The target was a DUF6876 family protein from Bacteroidota, possibly a single domain of it. Its binding site combined helices, strands and loops, and included the end of the chain. The binder was an antibody Fv with a heavy and a light chain.

Target sequence: METTLSPQEIRENLAQFHGTENFYKHPLCNVIWTDGAQYVIDSCNAHWLVSDVSIQCDALKDKSEFIKVQLSCENEKGTLEYTNGNGKLLHVHEYRYTDFPLDVIAFYYTNGTLLLPSEY

Starting design: VH: EVQLVESGGGLVQPGGSLRLSCAASGFTYKVNTFHWVRQAPGKGLEWVASINIYVNKSYYADSVKGRFTISADTSKNTAYLQMNSLRAEDTAVYYCARRAADAYTANDYFAYWGQGTLVTVSS VL: DIQMTQSPSSLSASVGDRVTITCRASQSTTNNVAWYQQKPGKAPKLLIYSNNKLQSGVPSRFSGSRSGTDFTLTISSLQPEDFATYYCQQENPPYFTFGQGTKVEIK

Modelled complex:
Amino acid sequence: METTLSPQEIRENLAQFHGTENFYKHPLCNVIWTDGAQYVIDSCNAHWLVSDVSIQCDALKDKSEFIKVQLSCENEKGTLEYTNGNGKLLHVHEYRYTDFPLDVIAFYYTNGTLLLPSEY
Amino acid sequence: EVQLVESGGGLVQPGGSLRLSCAASGFTYKVNTFHWVRQAPGKGLEWVASINIYVNKSYYADSVKGRFTISADTSKNTAYLQMNSLRAEDTAVYYCARRAADAYTANDYFAYWGQGTLVTVSS
Amino acid sequence: DIQMTQSPSSLSASVGDRVTITCRASQSTTNNVAWYQQKPGKAPKLLIYSNNKLQSGVPSRFSGSRSGTDFTLTISSLQPEDFATYYCQQENPPYFTFGQGTKVEIK
């Protein structure tokens, strides 16, 4: 028997993350992430996303002290945009196929830490 | 209910120092981020400084960089703005502000404001 | 950094008028904009966030929109309590840039 949260339920739970009690380490780069980011991994089966974002933000860290990351999903395709604090594009990655359950999700990256906007 | 209460404003001579406080209450969680926004008499709003404790990072407007220091005491849900080398143009009402969370669209707006505390730098 | 330029800097209008205030970003950006109302002697109050979302408790006569680098706050039928100064703010950590403000005076 399958039991999954709806996208709406996931969004409601995401809004409850106002900070973090734990930090989680990426195995390959100097990035940690918060409980909120971990919830995205668990609820959306999205370790691939948080891992990809962590690696790319680590590669971009010397170009901006603050990075906004947004995944937009439509028709099972995804566009992952990385911008600085002035909304200038730093990098784009296209997913030709994704089953990510939300139409949009965002992360902030600063000082080696990946977090949800609600946690900032 | 959610409240932000600033204190520490007053009259100070140019070159002097003041320390402002912002006490947060009524949140159901520990407050980890604080913002200071100021408004000179008859002028507009100017963001001054921010601190995020979880990422151990503080940010400053160019106009105050090197002179002001933001800090926080999480055990008291209180932020501080240490203002050194004050100038006449630092005269303003200083507001403490806090953003509302929007976990999935990356929208950053100030939903909570204190009443403000007046700092007057008089030569 | 991106600067936000509001126009007009002030205006006079009568109760019932439609009022439009524009905020223009100095360059192309993906950042959204929030709008605040401030009455004399009071702290600013959030009206609109994410360009066009109405904050809880704000009357529906307030609305917001975006076209390219132009962001607009509209009051569809001005009321006496709408006499205030209005500010836009680009929604971007770590630097939260405000427009210079628009003073709305009731004739």
């Amino acid at each position: 028997m399958e039991t999954t949260l709806s996208p709406q339920e996931i969004r409601e739970n995401l809004a409850q993350f106002h900070g973090t009690e734990n930090f989680y380490k990426h195995p390959l780069c100097n990035v940690i992430w918060t409980d909120g980011a971990q919830y995205v991994i668990d609820s959306c089966n999205a370790h691939w996303l948080v891992s990809d974002v962590s690696i790319q933000c680590d590669a971009l860290k010397d170009k901006s002290e603050f990075i906004k990351v947004q995944l937009s999903c439509e028709n099972e395709k995804g566009t992952l945009e990385y911008t600085n604090g002035n909304g200038k594009l730093l990098h784009v990655h296209e997913y030709r196929y994704t089953d990510f359950p939300l139409d949009v999700i965002a992360f902030y990256y600063t000082n080696g830490t990946l977090l949800l906007p609600s946690e900032y | 209910e959610v409240q932000l209460v600033e204190s520490g404003g007053g009259l100070v001579q140019p070159g002097g120092s003041l320390r402002l406080s912002c006490a947060a209450s009524g949140f159901t969680y520990k407050v980890n981020t604080f913002h200071w926004v100021r408004q000179a008499p008859g002028k507009g709003l100017e963001w001054v400084a921010s601190i995020n404790i979880y990422v151990n990072k503080s940010y400053y407007a160019d106009s105050v960089k090197g002179r002001f220091t933001i800090s926080a005491d999480t055990s008291k849900n209180t932020a501080y703005l240490q203002m050194n080398s004050l100038r006449a143009e630092d005269t303003a009402v200083y507001y403490c502000a806090r953003r509302a969370a929007d976990a999935y669209t990356a929208n950053d707006y100030f939903a909570y404001w204190g009443q403000g505390t007046l700092v007057t730098v008089s030569s | 950094d991106i600067q936000m330029t509001q126009s007009p800097s002030s205006l006079s209008a009568s109760v019932g008028d439609r009022v439009t205030i524009t905020c223009r970003a100095s360059q192309s950006t993906t950042n959204n904009v929030a709008w605040y109302q401030q009455k004399p002697g009071k702290a600013p109050k959030l009206l609109i966030y994410s360009n066009n979302k109405l904050q809880s408790g704000v009357p529906s006569r307030f609305s917001g929109s975006r076209s390219g680098t132009d962001f607009t706050l509209t009051i569809s039928s001005l009321q006496p309590e709408d006499f205030a100064t209005y500010y836009c703010q680009q929604e971007n950590p770590p630097y939260f840039t405000f427009g210079q403000g628009t003073k709305v005076e009731i004739k």

Residues were numbered sequentially along each chain, not by an antibody convention. All structures and outcomes were computed rather than measured, with each mutation's effect inferred from how a structure prediction model rated the interface.

## Round 1: heavy R99G

For this binder, heavy R99G was predicted to hinder binding severely. The arginine, at the base of CDR-H3, had hydrogen-bonded to the backbone of target P117 and Y120 and packed against Y120. With glycine, the model could not place the binder reliably, so no new contacts could be read. Glycine removes the side chain and frees the backbone, which may have unsettled the whole loop. The starting design remained the running best.

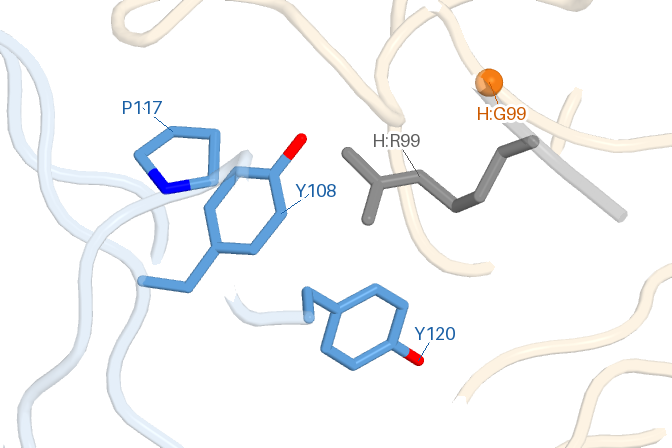
Heavy R99G is shown near target Y108, P117 and Y120, with the old side chain gray, the new one orange and target residues blue. In every panel, a dashed line is a polar contact in that particular model; the text follows the consensus of the predictions, so the two can differ.

## Round 2: heavy T33S/Y104F

Versus the running best, heavy T33S/Y104F was predicted to bind better. In CDR-H1, serine kept threonine's hydrogen bond to the backbone of target Y120 but no longer packed on that residue. In CDR-H3, tyrosine had rested on target R11, V104 and I105. Phenylalanine lay against target R11 and L14 and formed a backbone hydrogen bond with target A106. An aromatic ring suits leucine and the aliphatic stretch of arginine, but neither mutation could be credited alone. Both were carried forward.

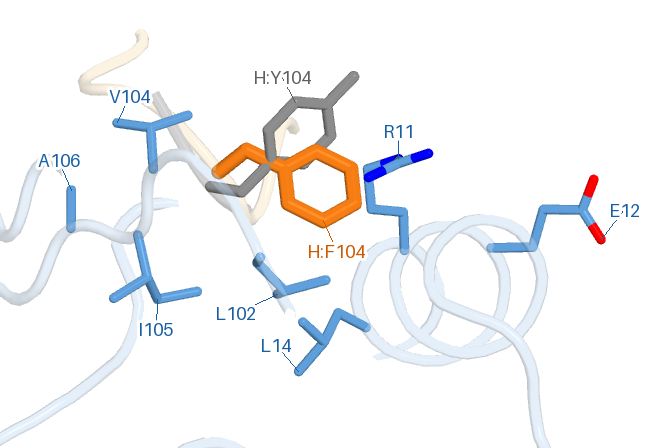
Heavy Y104F is shown with target R11, L14, V104, I105 and A106.

## Round 3: heavy D102G, light T30E

In this model, heavy D102G with light T30E appeared to leave the binder far worse at binding the target. Heavy position 102 only grazed the target before and after. Light T30, in CDR-L1, had packed on target G87 and hydrogen-bonded to its backbone, whereas glutamate merely brushed target T83 and G87. Heavy S33 and R99 also lost contacts with target Y120. A long, charged side chain may have fitted poorly against G87, or glycine may have loosened CDR-H3. Neither mutation was kept.

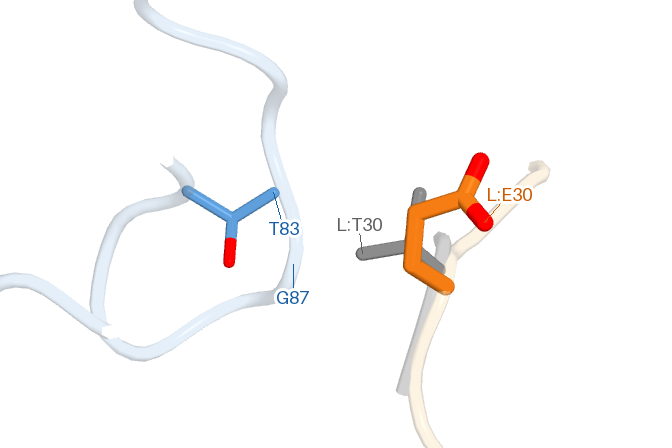
Light T30E is shown beside target T83 and G87.

## Round 4: light P93L

For this binder, light P93L was predicted to help binding. Proline in CDR-L3 had packed against target F66 and K68. Leucine kept these contacts, reached target G85 and Y108, and made a backbone hydrogen bond with G85. Nearby, light N31 gained contacts with target N86. Leucine offers a longer nonpolar side chain and the backbone NH that proline lacks, and either could explain the gain. The mutation joined the running best.

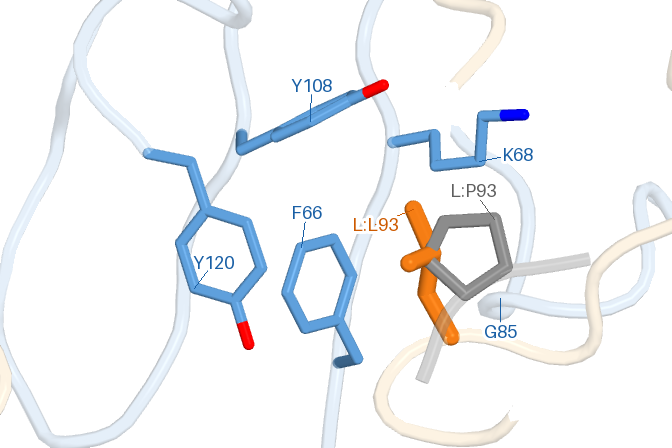
Light P93L is shown among target F66, K68, G85 and Y108.

## Round 5: heavy Y54I

Versus the running best, heavy Y54I was expected to bind better. Both residues, in CDR-H2, packed on target G19, T20 and F23, though isoleucine gave up tyrosine's hydrogen bond to the T20 backbone. Neighboring heavy V55 gained packing on target L115 and Y120. The smaller side chain probably let the loop settle closer, outweighing the lost bond. The mutation was carried forward.

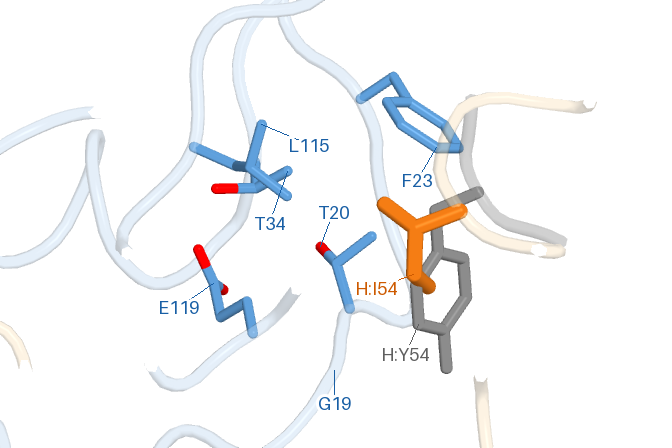
Heavy Y54I is shown with target G19, T20, F23 and L115.

## Round 6: heavy A106L

In this model, heavy A106L appeared to leave the binder no better or worse at binding. The CDR-H3 alanine had packed on target Y108 and hydrogen-bonded through its backbone to target K68. Leucine instead packed on target K68, Q70 and A106. The extra bulk seemed only to trade contacts, and alanine was retained.

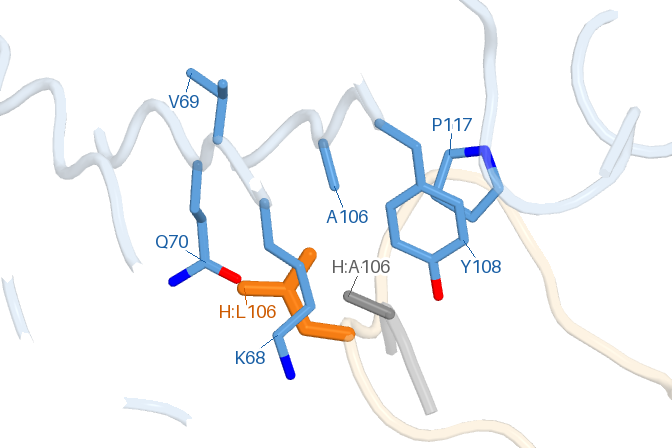
Heavy A106L is shown near target K68, Q70, A106 and Y108.

## Round 7: heavy F104Y, light Y95D

For this binder, heavy F104Y with light Y95D was predicted to hinder binding. The restored heavy tyrosine still packed on target R11 and L14, adding contacts with target V104 and A106. Light Y95, in CDR-L3, had hydrogen-bonded to target E65, but aspartate found no lasting partner. Replacing a hydrogen-bond donor with a short acid near a glutamate was the likelier cause, although this pair alone could not establish it. Both mutations were dropped.

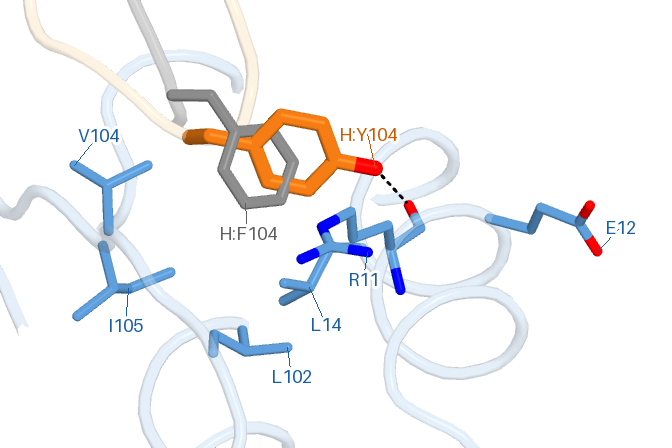
Heavy F104Y is shown with target R11, L14, V104 and I105.

## Round 8: heavy N56G

Versus the running best, heavy N56G was predicted to bind about equally well. Asparagine and glycine alike made only glancing contact with target N111, so this CDR-H2 side chain apparently had little to lose. The running best was unchanged.

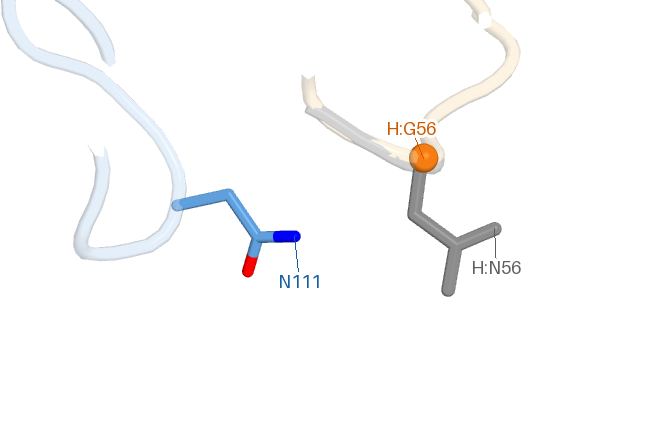
Heavy N56G is shown beside target N111.

## Round 9: heavy A101G

In this model, heavy A101G appeared to make little difference to binding. The alanine's methyl group had rested on target P117, while glycine only skimmed target S118. That small contact seemed dispensable, and CDR-H3 tolerated glycine here. The mutation was not kept.

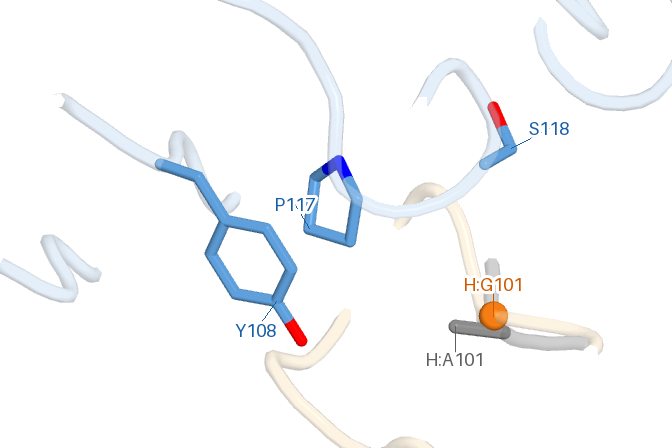
Heavy A101G is shown near target P117 and S118.

## Round 10: light Q27L

For this binder, light Q27L was predicted to be binding-neutral. The CDR-L1 glutamine had packed on target K88, whereas leucine hardly reached target N86. Light I2 also lost its packing on K88, suggesting that contact with this lysine contributed little. Glutamine stayed.

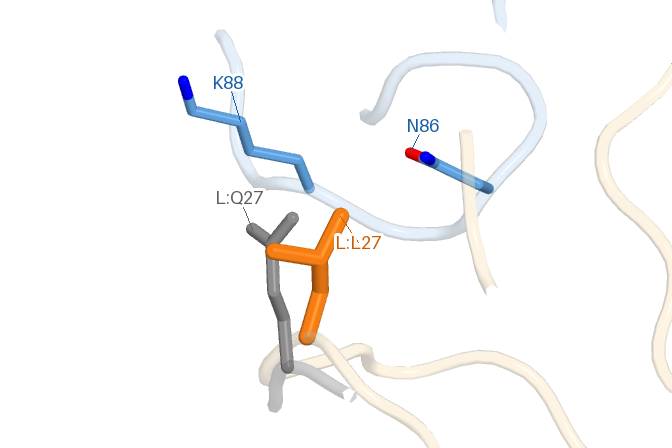
Light Q27L is shown with target N86 and K88.

## Round 11: heavy F104Y

Versus the running best, heavy F104Y alone was expected to bind about equally well. Like phenylalanine, tyrosine packed on target R11 and L14. It added packing on target V104 and hydrogen bonds to the backbone of target R11 and A106, without evident benefit. Since either ring served, light Y95D probably caused the loss in round 7. Heavy T33S also became the likelier source of the gain in round 2, though the design had changed since then. Phenylalanine was retained.

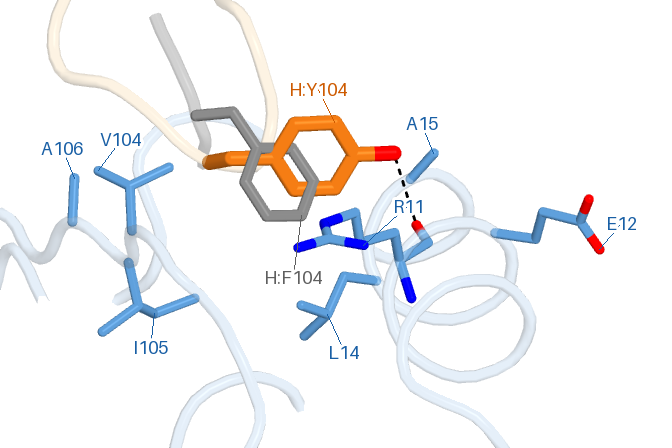
Heavy F104Y is shown among target R11, L14, V104 and A106.

## Round 12: heavy R99V

In this model, heavy R99V appeared to leave the binder no better or worse at binding. Arginine's contacts with target P117 and Y120 vanished, and valine made no persistent ones of its own, although heavy A106 gained a hydrogen bond to target Y108. Arginine's contacts were therefore dispensable in this design. Valine's branched side chain restricts the backbone, so the loss with glycine in round 1 may have reflected loop shape, though that test used an earlier design. Arginine stayed.

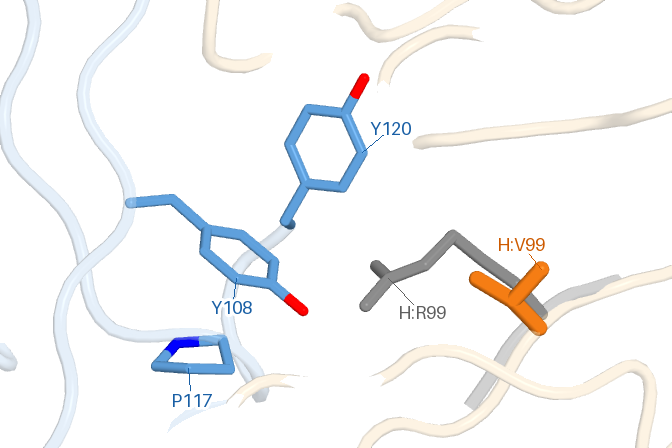
Heavy R99V is shown near target Y108, P117 and Y120.

## Round 13: heavy Y29F/D108Q

For this binder, heavy Y29F/D108Q was predicted to be binding-neutral. In CDR-H1, either ring packed on target H18. In CDR-H3, glutamine preserved aspartate's hydrogen bond and packing with target Y108, reached target Y120 and bonded to the backbone of target P117. Heavy R99 lost its own bond to P117, so the gain looked like an exchange. Neither mutation was carried forward.

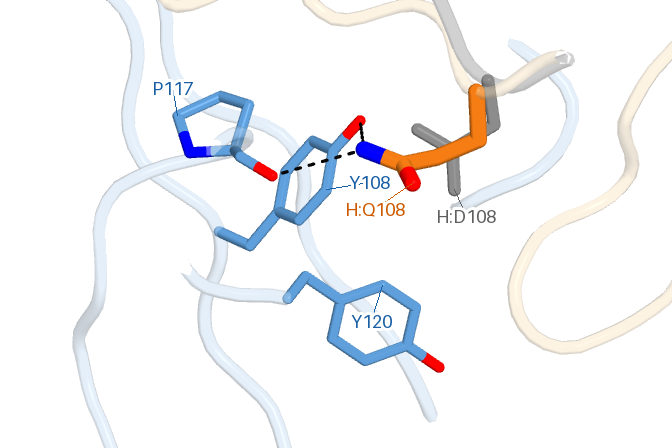
Heavy D108Q is shown with target Y108, P117 and Y120.

## Round 14: light E91D

Versus the running best, light E91D was predicted to bind about equally well. Both acids formed a salt bridge from CDR-L3 to target K68, whose flexible side chain presumably accommodated the shorter partner. Glutamate was retained.

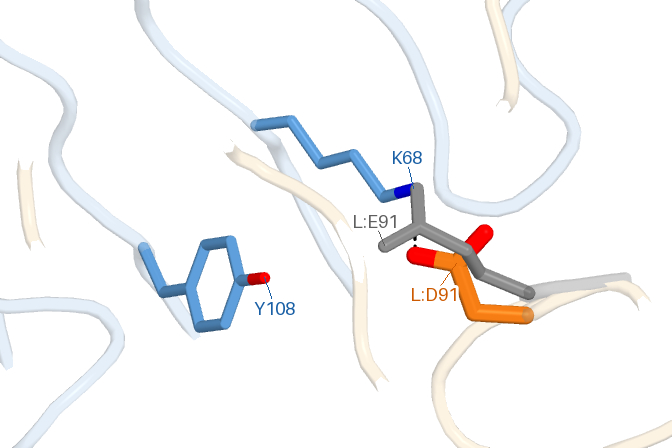
Light E91D is shown with target K68 and Y108.

## The final design

The best design overall came from round 5 and carried heavy T33S/Y54I/Y104F and light P93L. It was predicted to bind far better than the start, with a confidently modelled interface.

Final design: VH: EVQLVESGGGLVQPGGSLRLSCAASGFTYKVNSFHWVRQAPGKGLEWVASINIIVNKSYYADSVKGRFTISADTSKNTAYLQMNSLRAEDTAVYYCARRAADAFTANDYFAYWGQGTLVTVSS VL: DIQMTQSPSSLSASVGDRVTITCRASQSTTNNVAWYQQKPGKAPKLLIYSNNKLQSGVPSRFSGSRSGTDFTLTISSLQPEDFATYYCQQENLPYFTFGQGTKVEIK

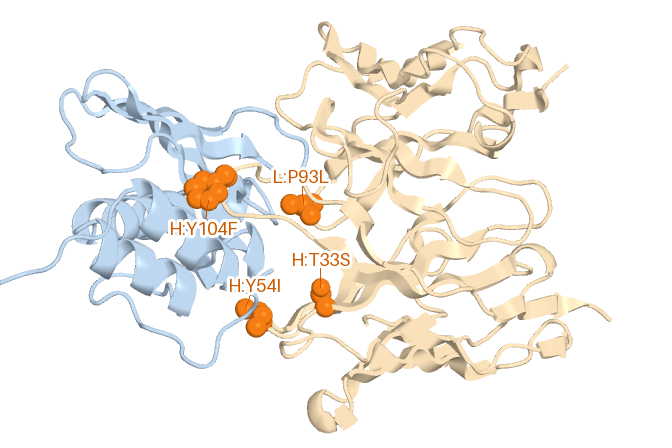
The whole final complex is shown with the target pale blue, the binder pale orange and side chains that differ from the start as orange spheres.

## What this target wanted from a binder

The predictions favored nonpolar packing at two patches: leucine at light 93 against target F66, K68 and Y108, and isoleucine at heavy 54 against target G19, T20 and F23, with heavy V55 beside it. Either phenylalanine or tyrosine at heavy 104 covered target R11 and L14. Serine at heavy 33 was favored more tentatively.

Among polar contacts, the favored designs kept light Y95 bonded to target E65 and light T29, T30 and N31 along the backbone of target G85 to G87. Either acid at light 91 paired with target K68, and aspartate or glutamine at heavy 108 met target Y108.

The predictions argued against glycine at heavy 99, where arginine or valine served, against heavy D102G combined with light T30E, and probably against aspartate at light 95. The changes tried at heavy 29, 56, 101 and 106 and light 27 brought no predicted gain.